Fitting a nanobody to a glycine-rich loop

A glycine, the middle one of three in a row, sits in a loop of the nucleoid-associated protein DWQ01_14125 from a Planctomycetota bacterium. With no side chain, it offers a partner only backbone. This protein is our target, and the binder is a nanobody. Every structure here is computed, so each effect on binding is a prediction and not a measurement.

The target sequence is: MAGSLGDLGGLLRQAQKMQRQVAELQEELNQRTFEGSAGGGAVTAKVSGARQILEIKIQPEVVNPEEVDLLEDLVSGAVREALRKAEESTQAEMQKVTGGMGLPGLM

The starting nanobody is: EVQLVESGGGLVQPGGSLTLSCAASGFTIVFHYFAWYRQAPGKKRELVAYIEISGKAGYMKSVKGRFTISRDNAKNSVYLQMNSLRAEDTAVYYCAAGNKPGTPSYWGQGTLVTVSS

Numbering runs sequentially along each chain, not by an antibody scheme. Target residues are labelled as such, and all others belong to the binder.

At the start, Tyr33 of CDR1 and Glu52 of CDR2 hydrogen-bond to the backbone of the target loop, Gly39 to Gly41, while Tyr50 rests against target Gly39 and Leu74. Framework residues Tyr37, Arg45 and Leu47 gather around target Glu61, and CDR3 reaches target Ser37, Thr44 and Gln59. Each round edits the current lead, the best design so far.

Round 1 makes p.Ser54Asp/p.Pro101Gly/p.Ser105Gln, and predicted binding is stronger. In CDR3, Gly101 gives up the proline's packing against target Ser37 and Thr44, while Tyr33 gains contact with target Gly41. Positions 54 and 105 have no lasting contact before or after. Added flexibility may help, but no edit can be credited alone. This becomes the current lead.

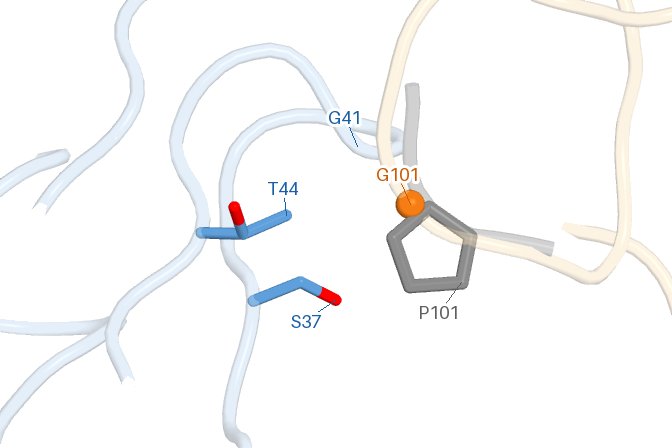
The p.Pro101Gly edit, old side chain gray and new orange, with target Ser37, Gly41 and Thr44 in blue. These views use one predicted model apiece and draw its polar contacts as dashes; some don't hold up in repeat predictions, and the text doesn't count them.

Round 2 tries p.Tyr50Ser/p.Gly101Tyr/p.Thr103Asn, and predicted binding is far weaker. No reliable arrangement of the complex emerges, so the new contacts are unknown. Removing the CDR2 ring that covers target Gly39 and Leu74 is one plausible cause, and crowding in CDR3 is another. The edits are dropped.

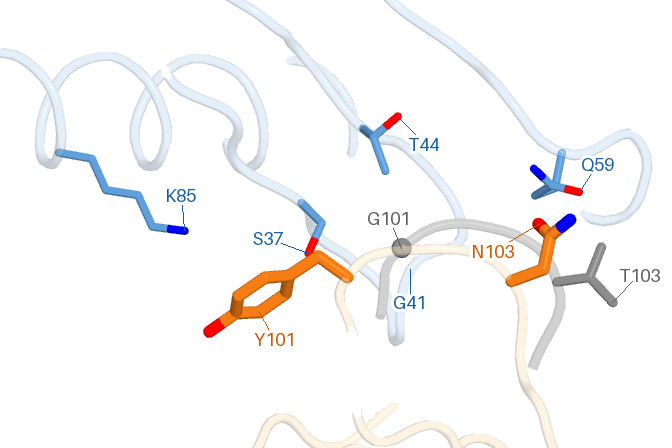
The p.Gly101Tyr/p.Thr103Asn edits, overlaid on the earlier pose, near target Ser37, Thr44 and Gln59.

With p.Tyr33Ser alone, round 3 gives stronger predicted binding. Serine keeps the hydrogen bond to the backbone of target Gly40 and sits against target Ala38. The binder shifts, bringing Ala35 onto target Gly39 and Tyr50 onto target Leu70, though some framework contacts with target Glu61 and Glu67 go. A smaller side chain probably lets the loop nestle closer. The edit is kept.

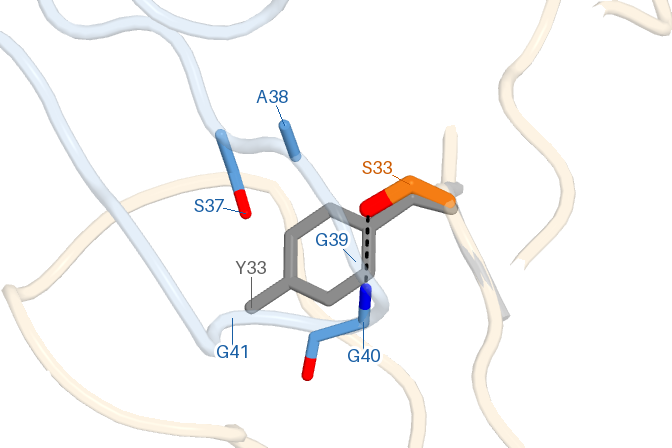
The p.Tyr33Ser edit, with the old binder overlaid on the new pose, beside target Ala38 and Gly40.

Round 4 brings p.Ser33Tyr/p.Phe34Thr/p.Ile53Tyr, for which predicted binding is much weaker. The complex cannot be modelled with confidence. Restoring the tyrosine undoes the previous gain and likely contributes. Phe34 and Ile53 only graze the target in the current lead, but may shape CDR1 and CDR2. Nothing is retained.

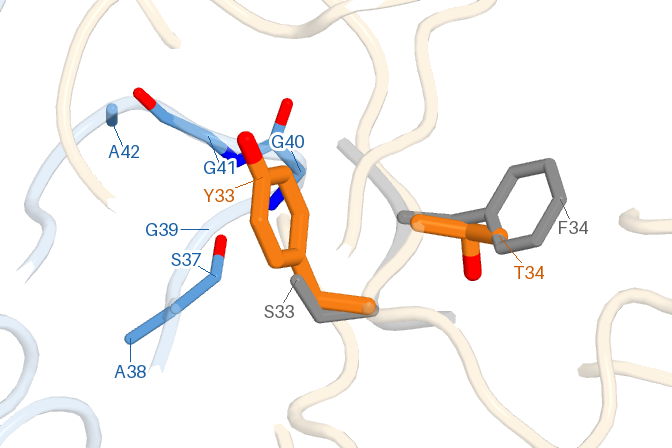
The p.Ser33Tyr/p.Phe34Thr edits, overlaid on the earlier pose, along target Ser37 to Ala42.

In round 5, p.Ser33Arg/p.Ala97Arg/p.Gly98Asp makes predicted binding far weaker. Arg33 forms a salt bridge with target Glu81, but the binder moves and Arg45 loses its own with target Glu61. In CDR3, Asp98 lacks the glycine's backbone bond to target Gly40, which position 97 still only brushes. Added bulk around the loop may outweigh the new charge pair. The current lead stands.

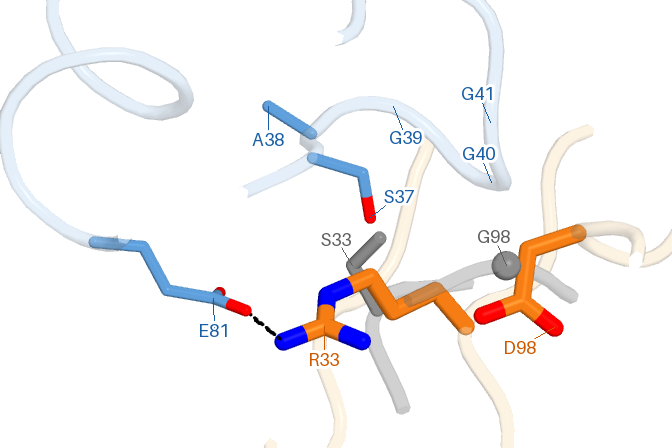
The p.Ser33Arg/p.Gly98Asp edits with target Gly40, Gly41 and Glu81.

Round 6 combines p.Phe34Gly/p.Tyr59Asp/p.Ala96Val/p.Thr103Ile, and predicted binding is much weaker. None of the replaced residues has more than a glancing contact, yet the Arg45 salt bridge to target Glu61 and the Gly98 bond to target Gly40 both disappear. The harm may be indirect, through altered support for the binder's loops. The set is discarded.

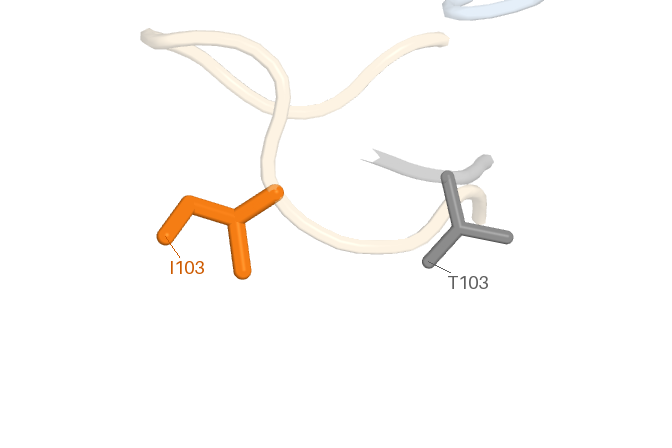
The p.Thr103Ile edit, with the old binder overlaid on the new pose and no target residue near enough to draw.

After p.Lys100Ser in round 7, predicted binding is about the same. The long CDR3 lysine lies against target Glu35, which serine scarcely reaches. That packing seems to be worth little, and the current lead keeps Lys100.

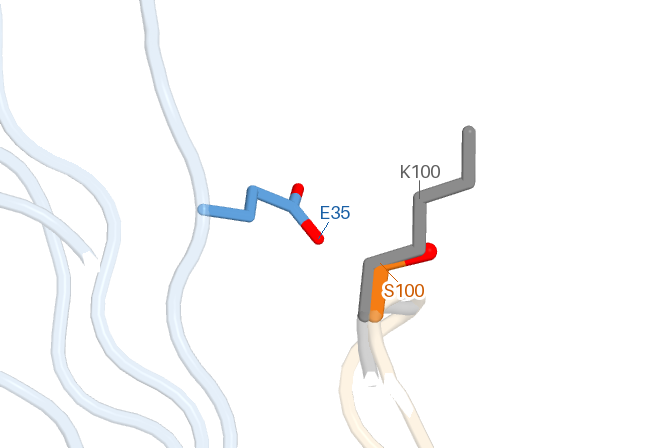
The p.Lys100Ser edit beside target Glu35.

Round 8 changes CDR2 with p.Glu52Arg/p.Ile53His/p.Tyr59Asn, and predicted binding is far weaker. There is no trustworthy pose to inspect. Glu52 accepts a hydrogen bond from the backbone of target Gly39, a role that suits a long, positive arginine poorly, though the other edits may share the blame. None is kept.

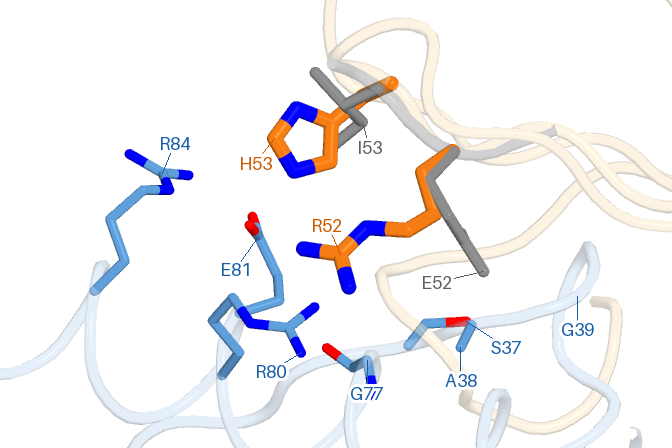
The p.Glu52Arg/p.Ile53His edits, overlaid on the earlier pose, near target Gly39, Arg80 and Glu81.

Round 9, p.Phe34Asn/p.Glu52Val/p.Ile53Lys/p.Asn99Gly, leaves predicted binding essentially unchanged. Val52 still touches target Ala38 but loses the bond to target Gly39. Lys53 pairs with target Glu81, while also approaching the like charges of target Arg84 and Lys85. Positions 34 and 99 remain marginal contacts. Gains and losses may cancel, and the current lead stays.

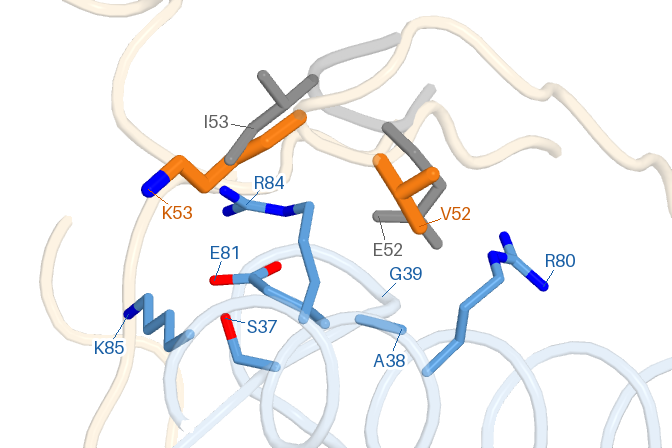
The p.Glu52Val/p.Ile53Lys edits with target Ala38, Glu81, Arg84 and Lys85.

For p.Ser33Gly/p.Glu52Asp/p.Thr103Ser in round 10, predicted binding is stronger. Gly33 gives up the serine's hydrogen bond, while the shorter Asp52 preserves contact with target Ala38 and Gly39. Ser103 bonds backbone to backbone with target Gly41, and Tyr37 gains a hydrogen bond to target Gln59. Each edit shrinks a side chain, suggesting again that the loop needs room. All three enter the current lead.

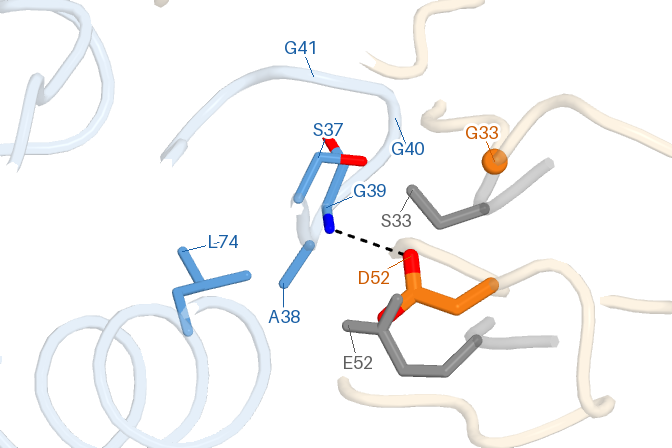
The p.Ser33Gly/p.Glu52Asp edits around target Ala38, Gly39 and Gly40.

Round 11 introduces p.Phe31Asp/p.Gly98Ala/p.Lys100Ser/p.Gly102Ser, and predicted binding is stronger. Ser100 hydrogen-bonds to Glu81 and Lys85 on a target helix. Ala98 loses the backbone bond to target Gly40, but Asp52 gains a bond to that glycine, and Leu47 regains its backbone link to target Glu61. Asp31 has no stable contact, and Ser102 drops a backbone bond to target Thr44. Since p.Lys100Ser alone is neutral in round 7, any benefit from it presumably depends on its neighbours. The whole set is carried forward.

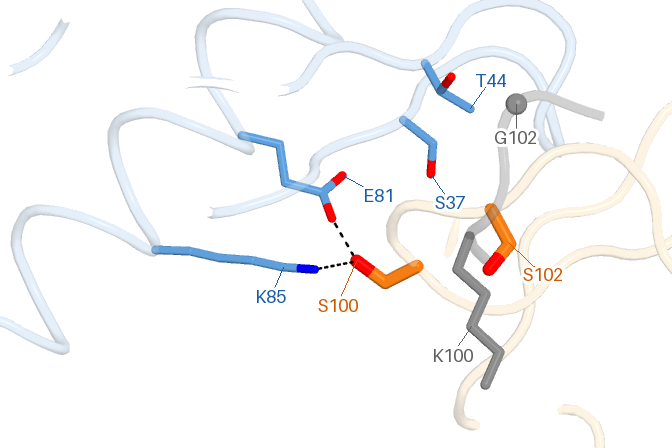
The p.Lys100Ser/p.Gly102Ser edits, with the old binder overlaid on the new pose, near target Thr44, Glu81 and Lys85.

In round 12, p.Pro104Glu has little effect on predicted binding. The CDR3 proline lies against target Gly41 and Gln59, whereas glutamate finds no lasting partner. New hydrogen bonds from Tyr37 to target Gln59 and from Gln105 to target Gly40 may compensate. Pro104 stays.

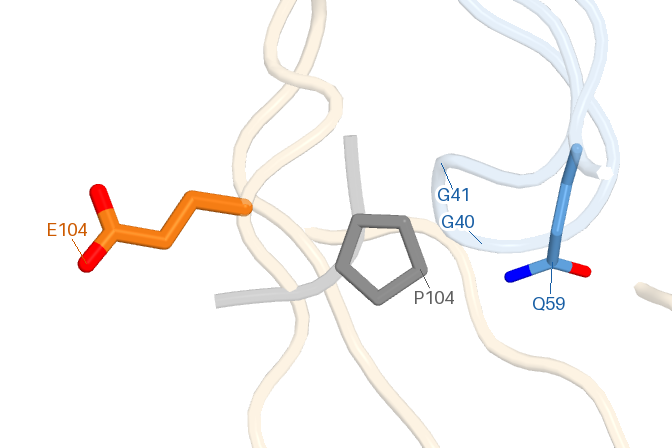
The p.Pro104Glu edit with target Gly40, Gly41 and Gln59.

Round 13 tests p.Ser102Thr, and predicted binding holds about level. Either residue only skims target Ser37, Gly41 and Thr44, so the extra methyl group apparently has little to engage. The edit is not adopted.

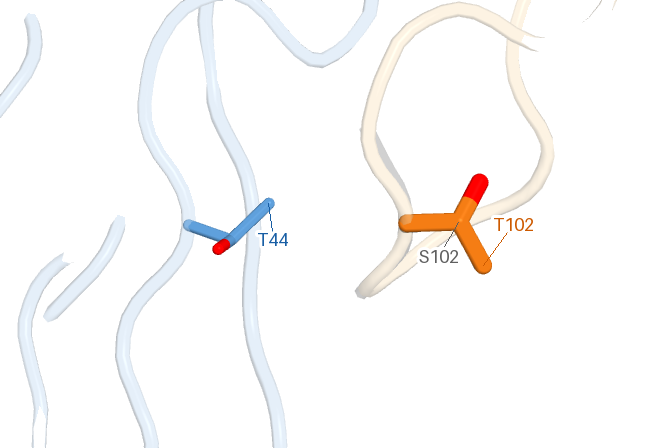
The p.Ser102Thr edit beside target Thr44.

With p.Gly33Leu/p.Phe34Val/p.Gly101Lys in round 14, predicted binding is weaker. Leu33 presses against target Ser37, Ala38 and Gly40, while Val34 remains peripheral. Lys101 trades a backbone bond to target Ser37 for packing against target Glu35. The bonds from Ser100 to target Glu81 and from Ser103 to target Gln59 are lost, so the added bulk may displace CDR3. The current lead is unchanged.

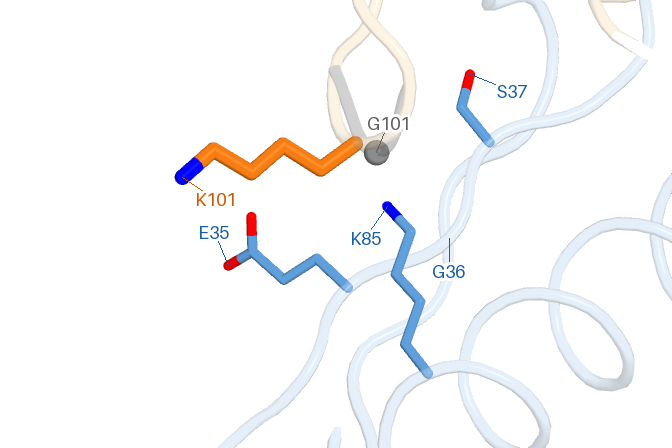
The p.Gly101Lys edit near target Glu35, Ser37 and Lys85.

Round 15 applies p.Phe34Met/p.Asp52Glu/p.Ser100Gly/p.Ser103Pro and yields weaker predicted binding. Glu52 bonds to target Gly39 but misses target Gly40, which Met34 merely grazes. Removing the serines removes their hydrogen bonds to target Glu81, Lys85 and Gln59, although Pro103 still rests on that glutamine. These polar losses plausibly add up, and the edits are set aside.

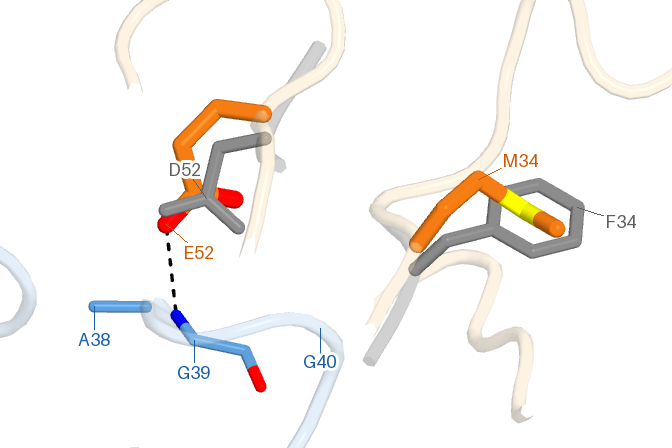
The p.Phe34Met/p.Asp52Glu edits with target Ala38, Gly39 and Gly40.

Round 16 makes p.Phe34Tyr/p.Asp52Lys/p.Tyr59Trp, and predicted binding is far weaker. No dependable model of the complex results. Lysine cannot accept the hydrogen bonds that Asp52 takes from the target loop, which echoes round 8, but both rounds also alter position 59. The current lead remains.

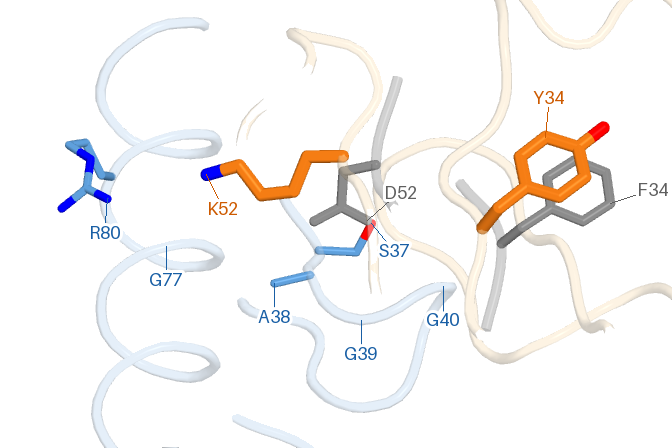
The p.Phe34Tyr/p.Asp52Lys edits near target Gly39, Gly40 and Arg80.

Under p.Phe34Met/p.Ala57Thr/p.Ser100Asp in round 17, predicted binding is much the same. Asp100 replaces the serine's hydrogen bonds with a salt bridge to target Lys85, apparently an even trade. Met34 hardly meets the target, and Thr57 has no regular contact. These edits are left behind.

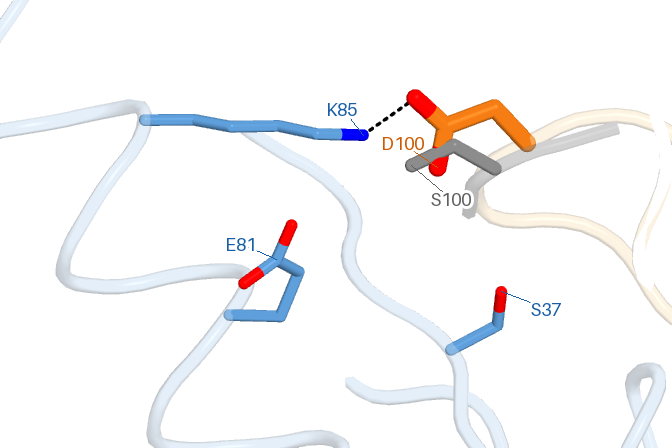
The p.Ser100Asp edit with target Ser37, Glu81 and Lys85.

Round 18 tries p.Asn99Glu/p.Ser100Glu/p.Ser103Pro, with no clear change in predicted binding. Glu100 pairs with target Lys85 and bonds to the backbone of target Ser37, but lies near the negative target Glu81. Pro103 loses the bond to target Gln59, and position 99 stays marginal. Attraction and penalty may balance, and the current lead is retained.

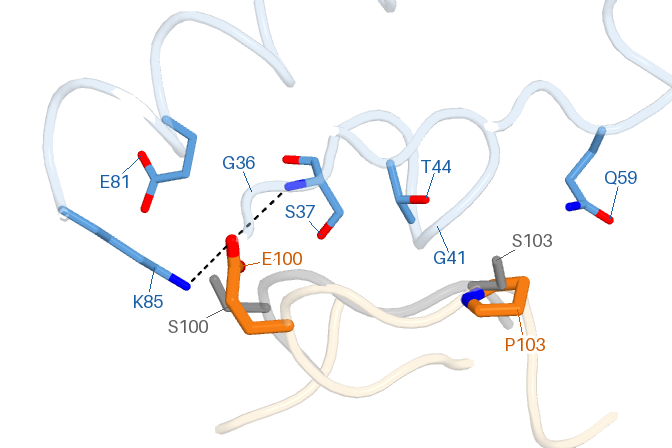
The p.Ser100Glu/p.Ser103Pro edits with target Ser37, Gln59, Glu81 and Lys85.

In round 19, p.Asp52Asn leaves predicted binding about equal. The amide keeps the contacts with target Ala38 and Gly39, though the bond to target Gly40 and the Leu47 link to target Glu61 lapse. A negative charge therefore seems unnecessary here. Asp52 remains.

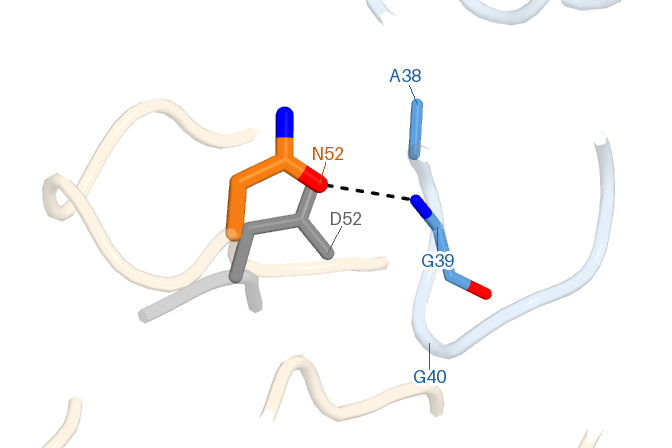
The p.Asp52Asn edit beside target Ala38, Gly39 and Gly40.

The best design overall comes from round 11 and accumulates the edits of rounds 1, 3, 10 and 11. Its predicted binding is far stronger than that of the start, and its modelled interface carries moderate confidence.

Its sequence is: EVQLVESGGGLVQPGGSLTLSCAASGFTIVDHGFAWYRQAPGKKRELVAYIDIDGKAGYMKSVKGRFTISRDNAKNSVYLQMNSLRAEDTAVYYCAAANSGSSPQYWGQGTLVTVSS

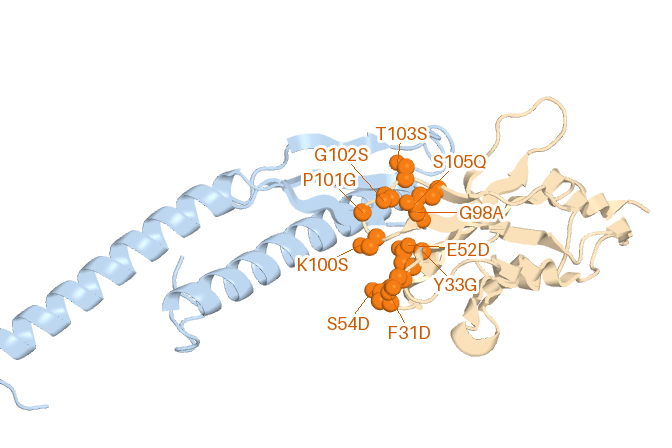
The whole final complex, target pale blue and binder pale orange, with side chains that differ from the start as orange spheres.

The predictions favor a binder that makes room for the target's glycine loop and hydrogen-bonds to its backbone. Position 33 does best when small, as serine or glycine. Position 52 suits a short acceptor, aspartate or asparagine. CDR3 fares well with glycine at 101 and serine at 103 near target Gln59, while position 100, facing target Glu81 and Lys85, accepts serine or an acidic residue. Positions 102 and 104 tolerate the replacements tried.

The rest of the modelled interface rests on aromatic Tyr50 against target Gly39, Leu70 and Leu74, on Tyr37, Arg45 and Leu47 around target Glu61, and on Lys61 beside target Glu66 and Glu67, though none of these is tested alone. The predictions disfavor bulk at 33. Less certainly, because the edits come in groups, they also disfavor large residues at 101, a positive residue at 52, loss of the Tyr50 ring, and changes that separate Arg45 from target Glu61.